A nanobody against a Bacillales SCP2 domain

The surface this nanobody covers pairs one face of a helix with the neighboring beta strands, mixing exposed aromatic side chains with charged ones and open backbone. It belongs to an SCP2 domain-containing protein from Bacillales. Nothing here is measured at the bench: the structures and all changes in binding are computed.

Target: MIGMGRLLFELGERLQGKAHLQFITAGWERSIRIVVDDSPSQWQLTIAKGVASWDVWTEEQPADLIIRGAEKQMQMLFGGDELVYVLAKEKVHIAGPLRDQLKLDAILRLTCR

Starting nanobody: QVQLQESGGGLVQAGGSLRLSCAASGTVSRINNAGWYRQAPGKERELVAGIISNGETFYADSVKSRFTISRDNAKNTVYLQMNSLKPEDTAVYYCAAVIIGRDYGYYWGQGTQVTVSS

The two are predicted to dock like this:
Amino acid sequence: MIGMGRLLFELGERLQGKAHLQFITAGWERSIRIVVDDSPSQWQLTIAKGVASWDVWTEEQPADLIIRGAEKQMQMLFGGDELVYVLAKEKVHIAGPLRDQLKLDAILRLTCR
Amino acid sequence: QVQLQESGGGLVQAGGSLRLSCAASGTVSRINNAGWYRQAPGKERELVAGIISNGETFYADSVKSRFTISRDNAKNTVYLQMNSLKPEDTAVYYCAAVIIGRDYGYYWGQGTQVTVSS
Repeated sequence: MIGMGRLLFELGERLQGKAHLQFITAGWERSIRIVVDDSPSQWQLTIAKGVASWDVWTEEQPADLIIRGAEKQMQMLFGGDELVYVLAKEKVHIAGPLRDQLKLDAILRLTCR
Repeated sequence: QVQLQESGGGLVQAGGSLRLSCAASGTVSRINNAGWYRQAPGKERELVAGIISNGETFYADSVKSRFTISRDNAKNTVYLQMNSLKPEDTAVYYCAAVIIGRDYGYYWGQGTQVTVSS
């Protein structure tokens, strides 16, 4: 199991070079707070213009979406395997506007190998 | 236009050291997250080390304790100090970074060759 920082780095790399992701994120800039239940870390992931940026979460940064779950589920959710992603999605809690959840789902599926 | 320029590669004997630099030019925007990747002939490119905006770092297991990533925000530059080099470290090393601000985007350098002779 790799750390969350490396996991998000690799997600960011897979997001690159996919033309549909630039189209899907046009005018859609959203922040996602990632809460890892069995770890002290929380993360802020921002997706805009087909680029992921991320940092350790702070209280001063509002989030449009919140994903909460165990670290194992985060590895599966962001690891780039579509079948594993679908399984992990059923085991995490995602809060926020439904339209944004559906778009995030499309984005994450498109980053899968 | 933003460009990432690697420097510091070259030929070195096993056990030696090199320091790679990656400078972001053509922008007043800042580096958010950055990393070093390497690709040896016939192998897939792999993430070697990463650094985030708060200074937190991570490393591939194969380079832990030997390599150190660091950053100088005033110079918009990221470094990779490579110590105790081994022939298996031979690869083209690439810098990649997320730039935030006016020049928001994901950028790659052109790569710098590192060759470690036995």

Numbering runs sequentially along each chain, without an antibody scheme. Each variant makes one replacement in the binder and is compared with the baseline, the best design so far.

Binder Asn33, in CDR1, lies against the target's Phe9 and Trp54 and hydrogen-bonds to the Trp54 backbone. True or false: Asn33Asp would cost some predicted binding?

Result: True, a great deal. The variant cannot be placed reliably on the target. Aspartate probably suffers because it brings a charge beside aromatic rings and lacks the amide's hydrogen-bond donor.

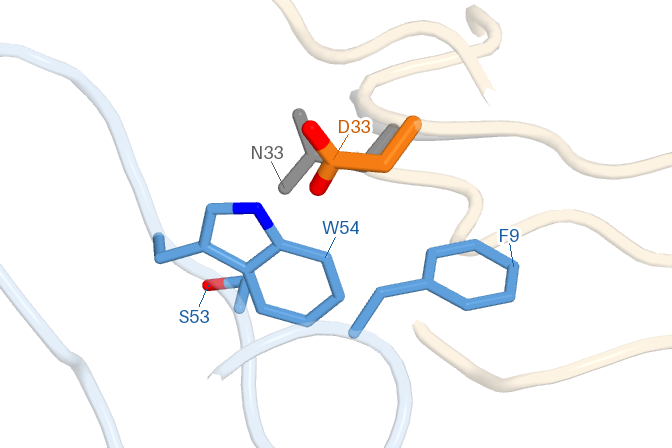
Asn33Asp near target Phe9, Ser53 and Trp54, with the old side chain gray, the new one orange and target residues blue. Each close-up shows one of several predicted models, with close polar atoms joined by dashes; only those that persist from model to model count as bonds in the text.

In CDR3, binder Tyr104 rests on target Ala48 and Val51 and hydrogen-bonds to the Val51 backbone. Is Tyr104Asn predicted to bind worse than the baseline?

Result: No, it is equivalent. Asparagine only grazes Val51, and binder Tyr106 loses its contact there too, suggesting that this patch contributes little.

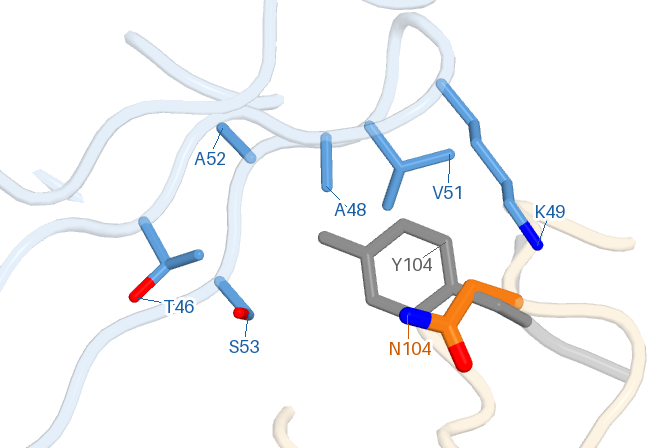
Tyr104Asn with target Ala48, Lys49 and Val51.

Tyr104Phe keeps the ring that meets target Ala48 and Val51 but removes its hydroxyl. Is this a stronger or a weaker predicted binder?

Result: Neither. Phenylalanine touches target Ala48, Val51 and Ser53 without the hydrogen bond, which again appears dispensable.

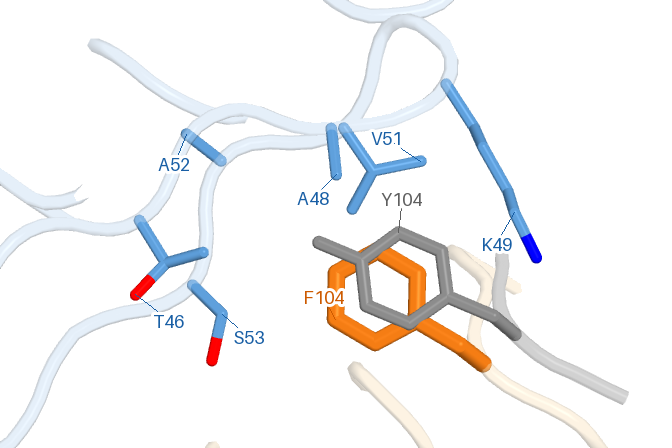
Tyr104Phe with target Ala48, Val51 and Ser53.

Binder Ala34, in CDR1, just brushes target Phe9. What is the computed verdict on Ala34Val?

Result: Indifferent. The larger valine makes equally faint contact, and the starting design remains the baseline.

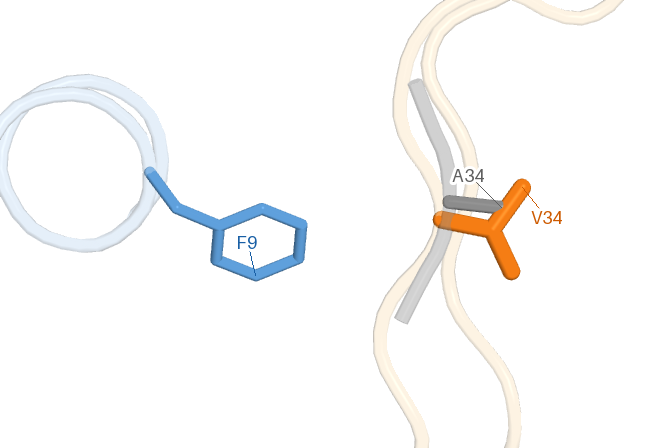
Ala34Val beside target Phe9.

Binder Phe58, in CDR2, covers Gly5, Arg6 and Phe9 on the target helix. True or false: Phe58Arg would lose predicted binding?

Result: True, and the loss is large, with no dependable binding arrangement emerging. Trading an aromatic ring for a positive charge next to the target's Arg6 is a likely cause.

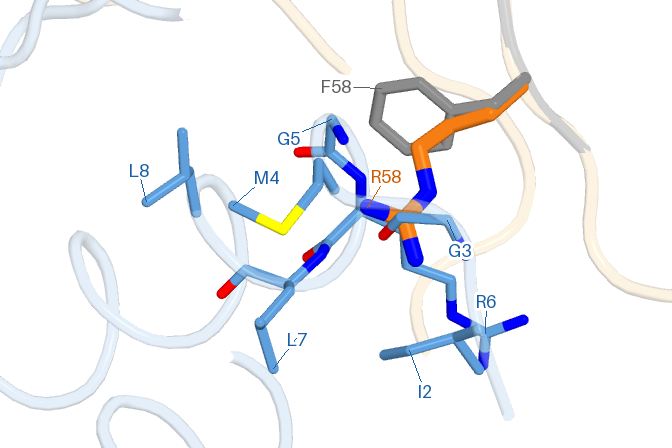
Phe58Arg, overlaid on the baseline's pose, near target Gly5 and Arg6.

Phe58Trp puts a larger ring over the same target residues, Gly5, Arg6 and Phe9. Is its modelled binding worse?

Result: No, it is about the same. Tryptophan keeps only the Arg6 contact, where a broad ring may compensate by lying along the arginine side chain.

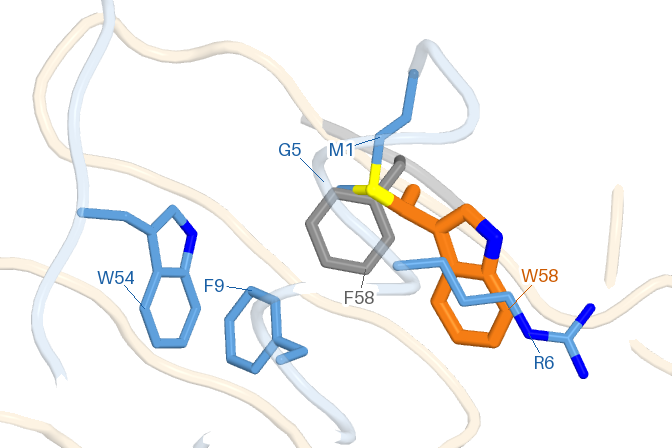
Phe58Trp with target Gly5, Arg6, Phe9 and Trp54.

Binder Asn32, in CDR1, sits at the fringe of target Ser53 and Trp54. Does Asn32Gln make a stronger or a weaker predicted binder?

Result: A stronger one, and it becomes the baseline. Glutamine hydrogen-bonds to the target's Trp54 backbone, plausibly thanks to its extra methylene. Binder Leu47 also gains contact with target Glu10, while binder Val98 leaves target Val51.

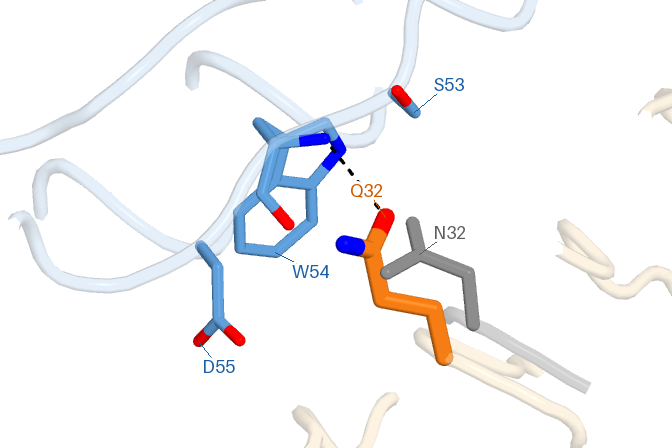
Asn32Gln with target Ser53, Trp54 and Asp55.

Binder Asn33 still touches target Trp54 and bonds to its backbone. What is the predicted verdict on Asn33Val?

Result: Strongly unfavorable, with no trustworthy placement on the target. Valine is uncharged but has no hydrogen-bonding side chain, so the amide itself seems to matter.

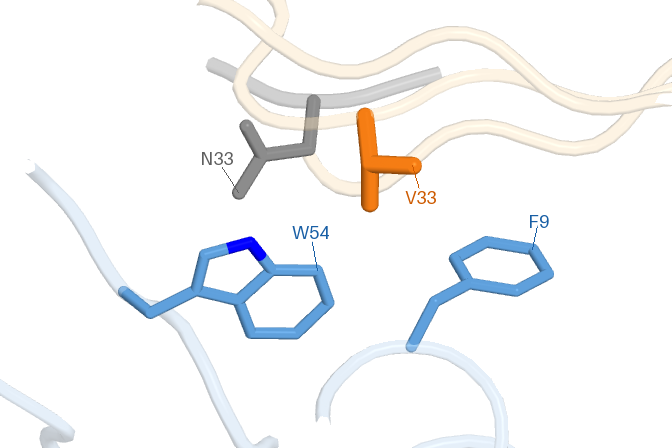
Asn33Val with target Phe9 and Trp54.

Binder Glu56, in CDR2, skims target Trp43. True or false: Glu56Asn would give up some predicted binding?

Result: False; binding is retained in the model. Asparagine finds no consistent partner, so the original contact probably matters little in this design.

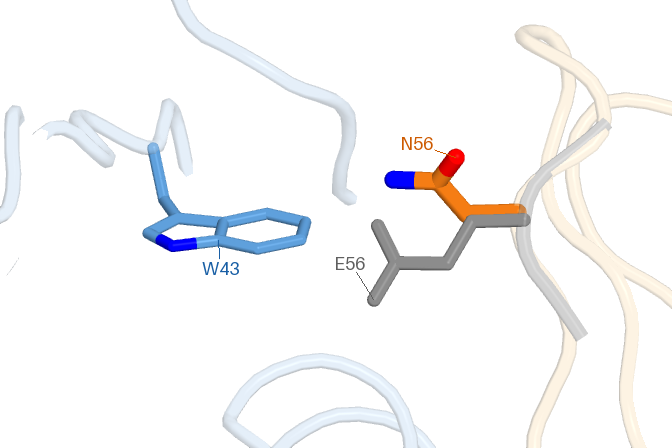
Glu56Asn near target Trp43.

Binder Tyr59, also in CDR2, makes marginal contact with target Arg6. Is Tyr59Gln expected to bind worse?

Result: No, it is equivalent. Glutamine is just as peripheral, and the baseline stays unchanged.

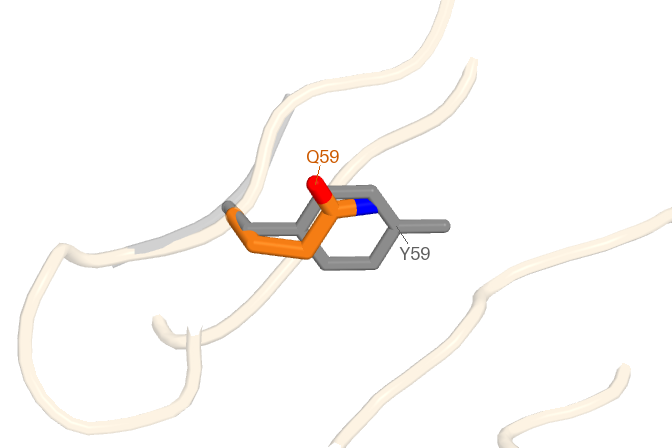
Tyr59Gln, with no target residue close enough to be drawn.

Binder Tyr106, in CDR3, leans on target Gln16 and Val51. Which better describes Tyr106Phe, a stronger or a weaker predicted binder?

Result: A stronger binder, and the new baseline. The ring leaves Val51 and settles along the target helix, against Phe9, Gly12, Glu13 and Gln16. Binder Ala96 gains contact with Phe9 and binder Trp108 with Glu13, though the Leu47 contact with Glu10 goes. Without a hydroxyl to accommodate, the ring may fit better into the space that the tiny Gly12 leaves open.

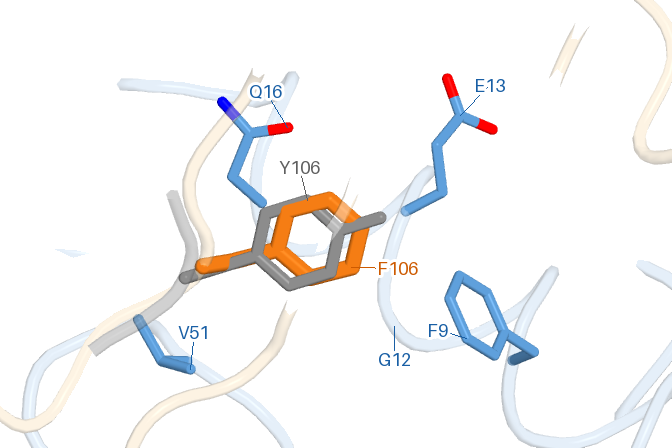
Tyr106Phe with target Phe9, Gly12, Glu13, Gln16 and Val51.

Binder Phe106 now spans that helix face from Phe9 to Gln16. What is the modelled verdict on Phe106Asn?

Result: Unfavorable by a wide margin. Asparagine hydrogen-bonds to target Gln16 and touches Val51, but abandons Phe9, Gly12 and Glu13. A small polar group apparently cannot replace the surface that either aromatic ring provides.

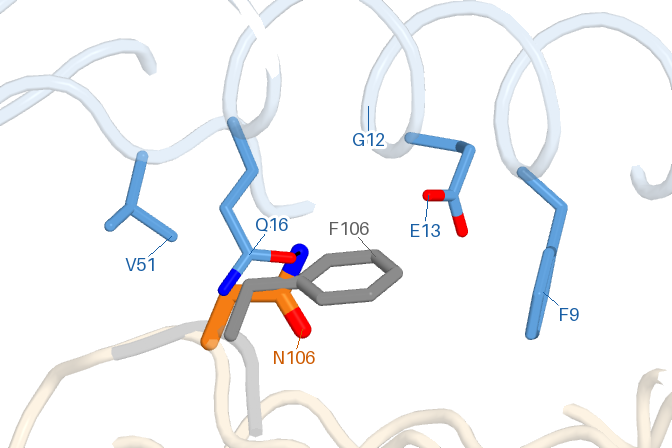
Phe106Asn with target Phe9, Gly12, Glu13, Gln16 and Val51.

Binder Ile52, in CDR2, contacts target Trp43 in the current baseline. True or false: Ile52Ser would cost predicted binding?

Result: False; it gains, and the replacement is carried forward. Serine nestles against target Trp54 and Asp55 and hydrogen-bonds to Asp55, while binder Ser53 loses its own bond to that residue. Binder Asn33 adds contacts with target Phe9 and Ser53 and another hydrogen bond to Trp54, though binder Ala96 and Val98 lose contacts. The smaller side chain may let the loops sit closer to the strand.

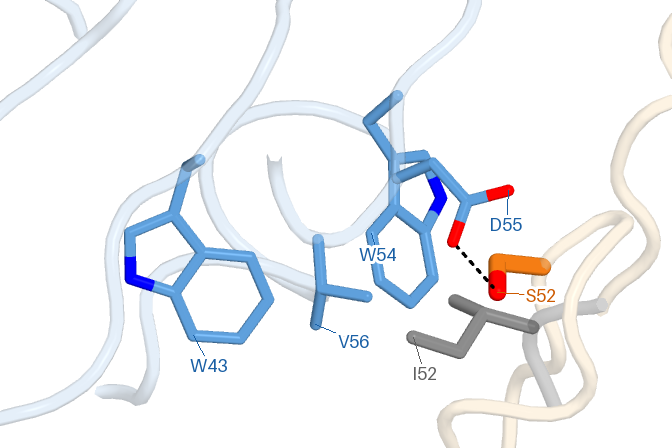
Ile52Ser with target Trp43, Trp54, Asp55 and Val56.

Binder Gly105, in CDR3, lies at the edge of target Gln16 and Val51. Is Gly105Gln worse in predicted binding?

Result: No, it is level with the baseline. Glutamine merely brushes Val51, so the added side chain seems to find little to do.

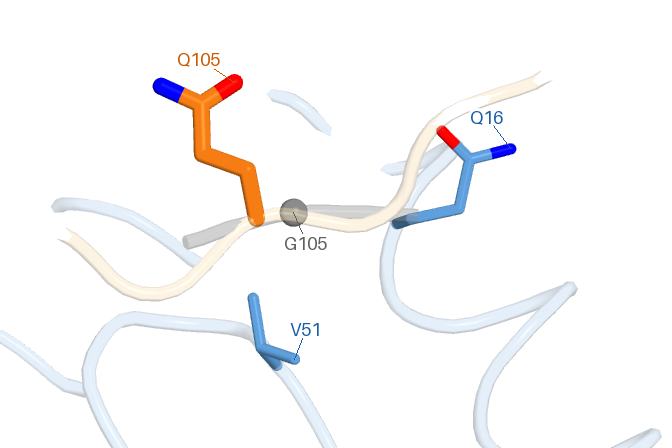
Gly105Gln near target Gln16 and Val51.

Binder Phe58 now touches target Trp54 as well as Gly5, Arg6 and Phe9. Is Phe58Leu a stronger or a weaker predicted binder?

Result: A weaker one. Leucine keeps the other contacts but misses Phe9, and binder Tyr37 slips off Phe9 too. Since tryptophan was tolerated earlier without touching Phe9, the missing flat aromatic surface is the likelier explanation.

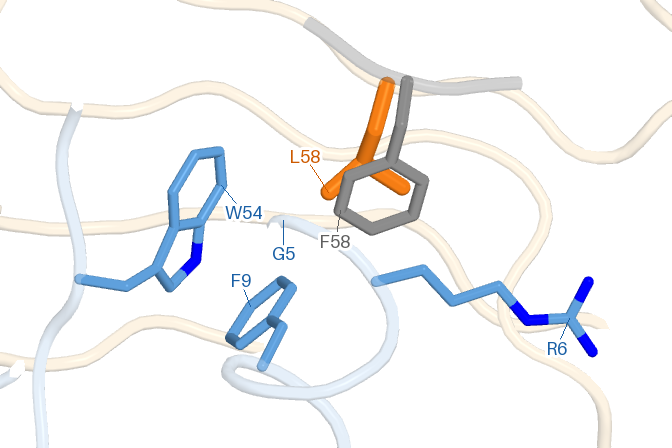
Phe58Leu with target Gly5, Arg6, Phe9 and Trp54.

Binder Asn33 now fits against target Phe9, Ser53 and Trp54, hydrogen-bonding to the last. What is the computed verdict on Asn33Arg?

Result: Very unfavorable. Arginine forms a salt bridge with target Glu13 and hydrogen bonds to Gln16 and the Ala52 backbone, but it loses the bonds to Trp54 and the whole binder shifts. Binder Tyr37, Leu47 and Ser52 all lose contacts. The new polar links apparently cannot repay the disturbed fit.

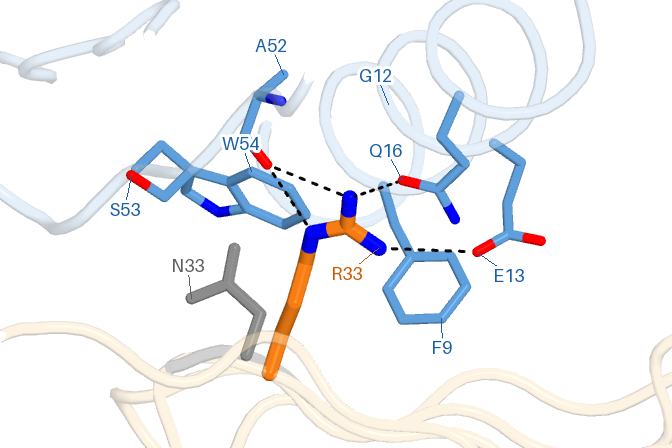
Asn33Arg with target Phe9, Glu13, Gln16, Ala52 and Trp54.

The best design carries Asn32Gln, Tyr106Phe and Ile52Ser. It is predicted to bind far better than the start, with a confidently modelled interface, although the Gln32 hydrogen bond does not persist in it.

Final nanobody: QVQLQESGGGLVQAGGSLRLSCAASGTVSRIQNAGWYRQAPGKERELVAGISSNGETFYADSVKSRFTISRDNAKNTVYLQMNSLKPEDTAVYYCAAVIIGRDYGFYWGQGTQVTVSS

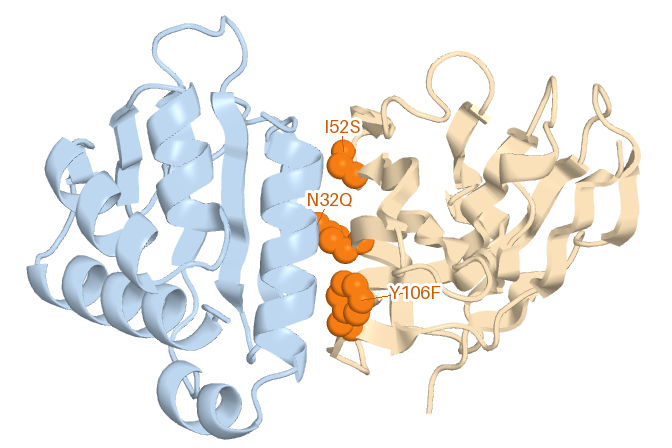
The final complex, with the target pale blue, the binder pale orange and the side chains that differ from the start as orange spheres.

On the target helix, the predictions favor aromatic rings: phenylalanine at binder position 106 over Gly12, and phenylalanine or tryptophan at 58 beside Arg6. Binder framework residues Tyr37, Arg45, Leu47 and Trp108 complete this face, with Arg45 forming a salt bridge to target Glu13, though none of them is varied here.

Along the target's Trp54 and Asp55, the predictions favor neutral polar side chains: asparagine at binder position 33, serine at 52 and glutamine at 32. Binder positions 34, 56, 59, 104 and 105 tolerate the replacements tried without gaining. The changes to avoid are charge or a nonpolar substitute at 33, and loss of the ring at 58 or 106, even when the new residue offers a hydrogen bond.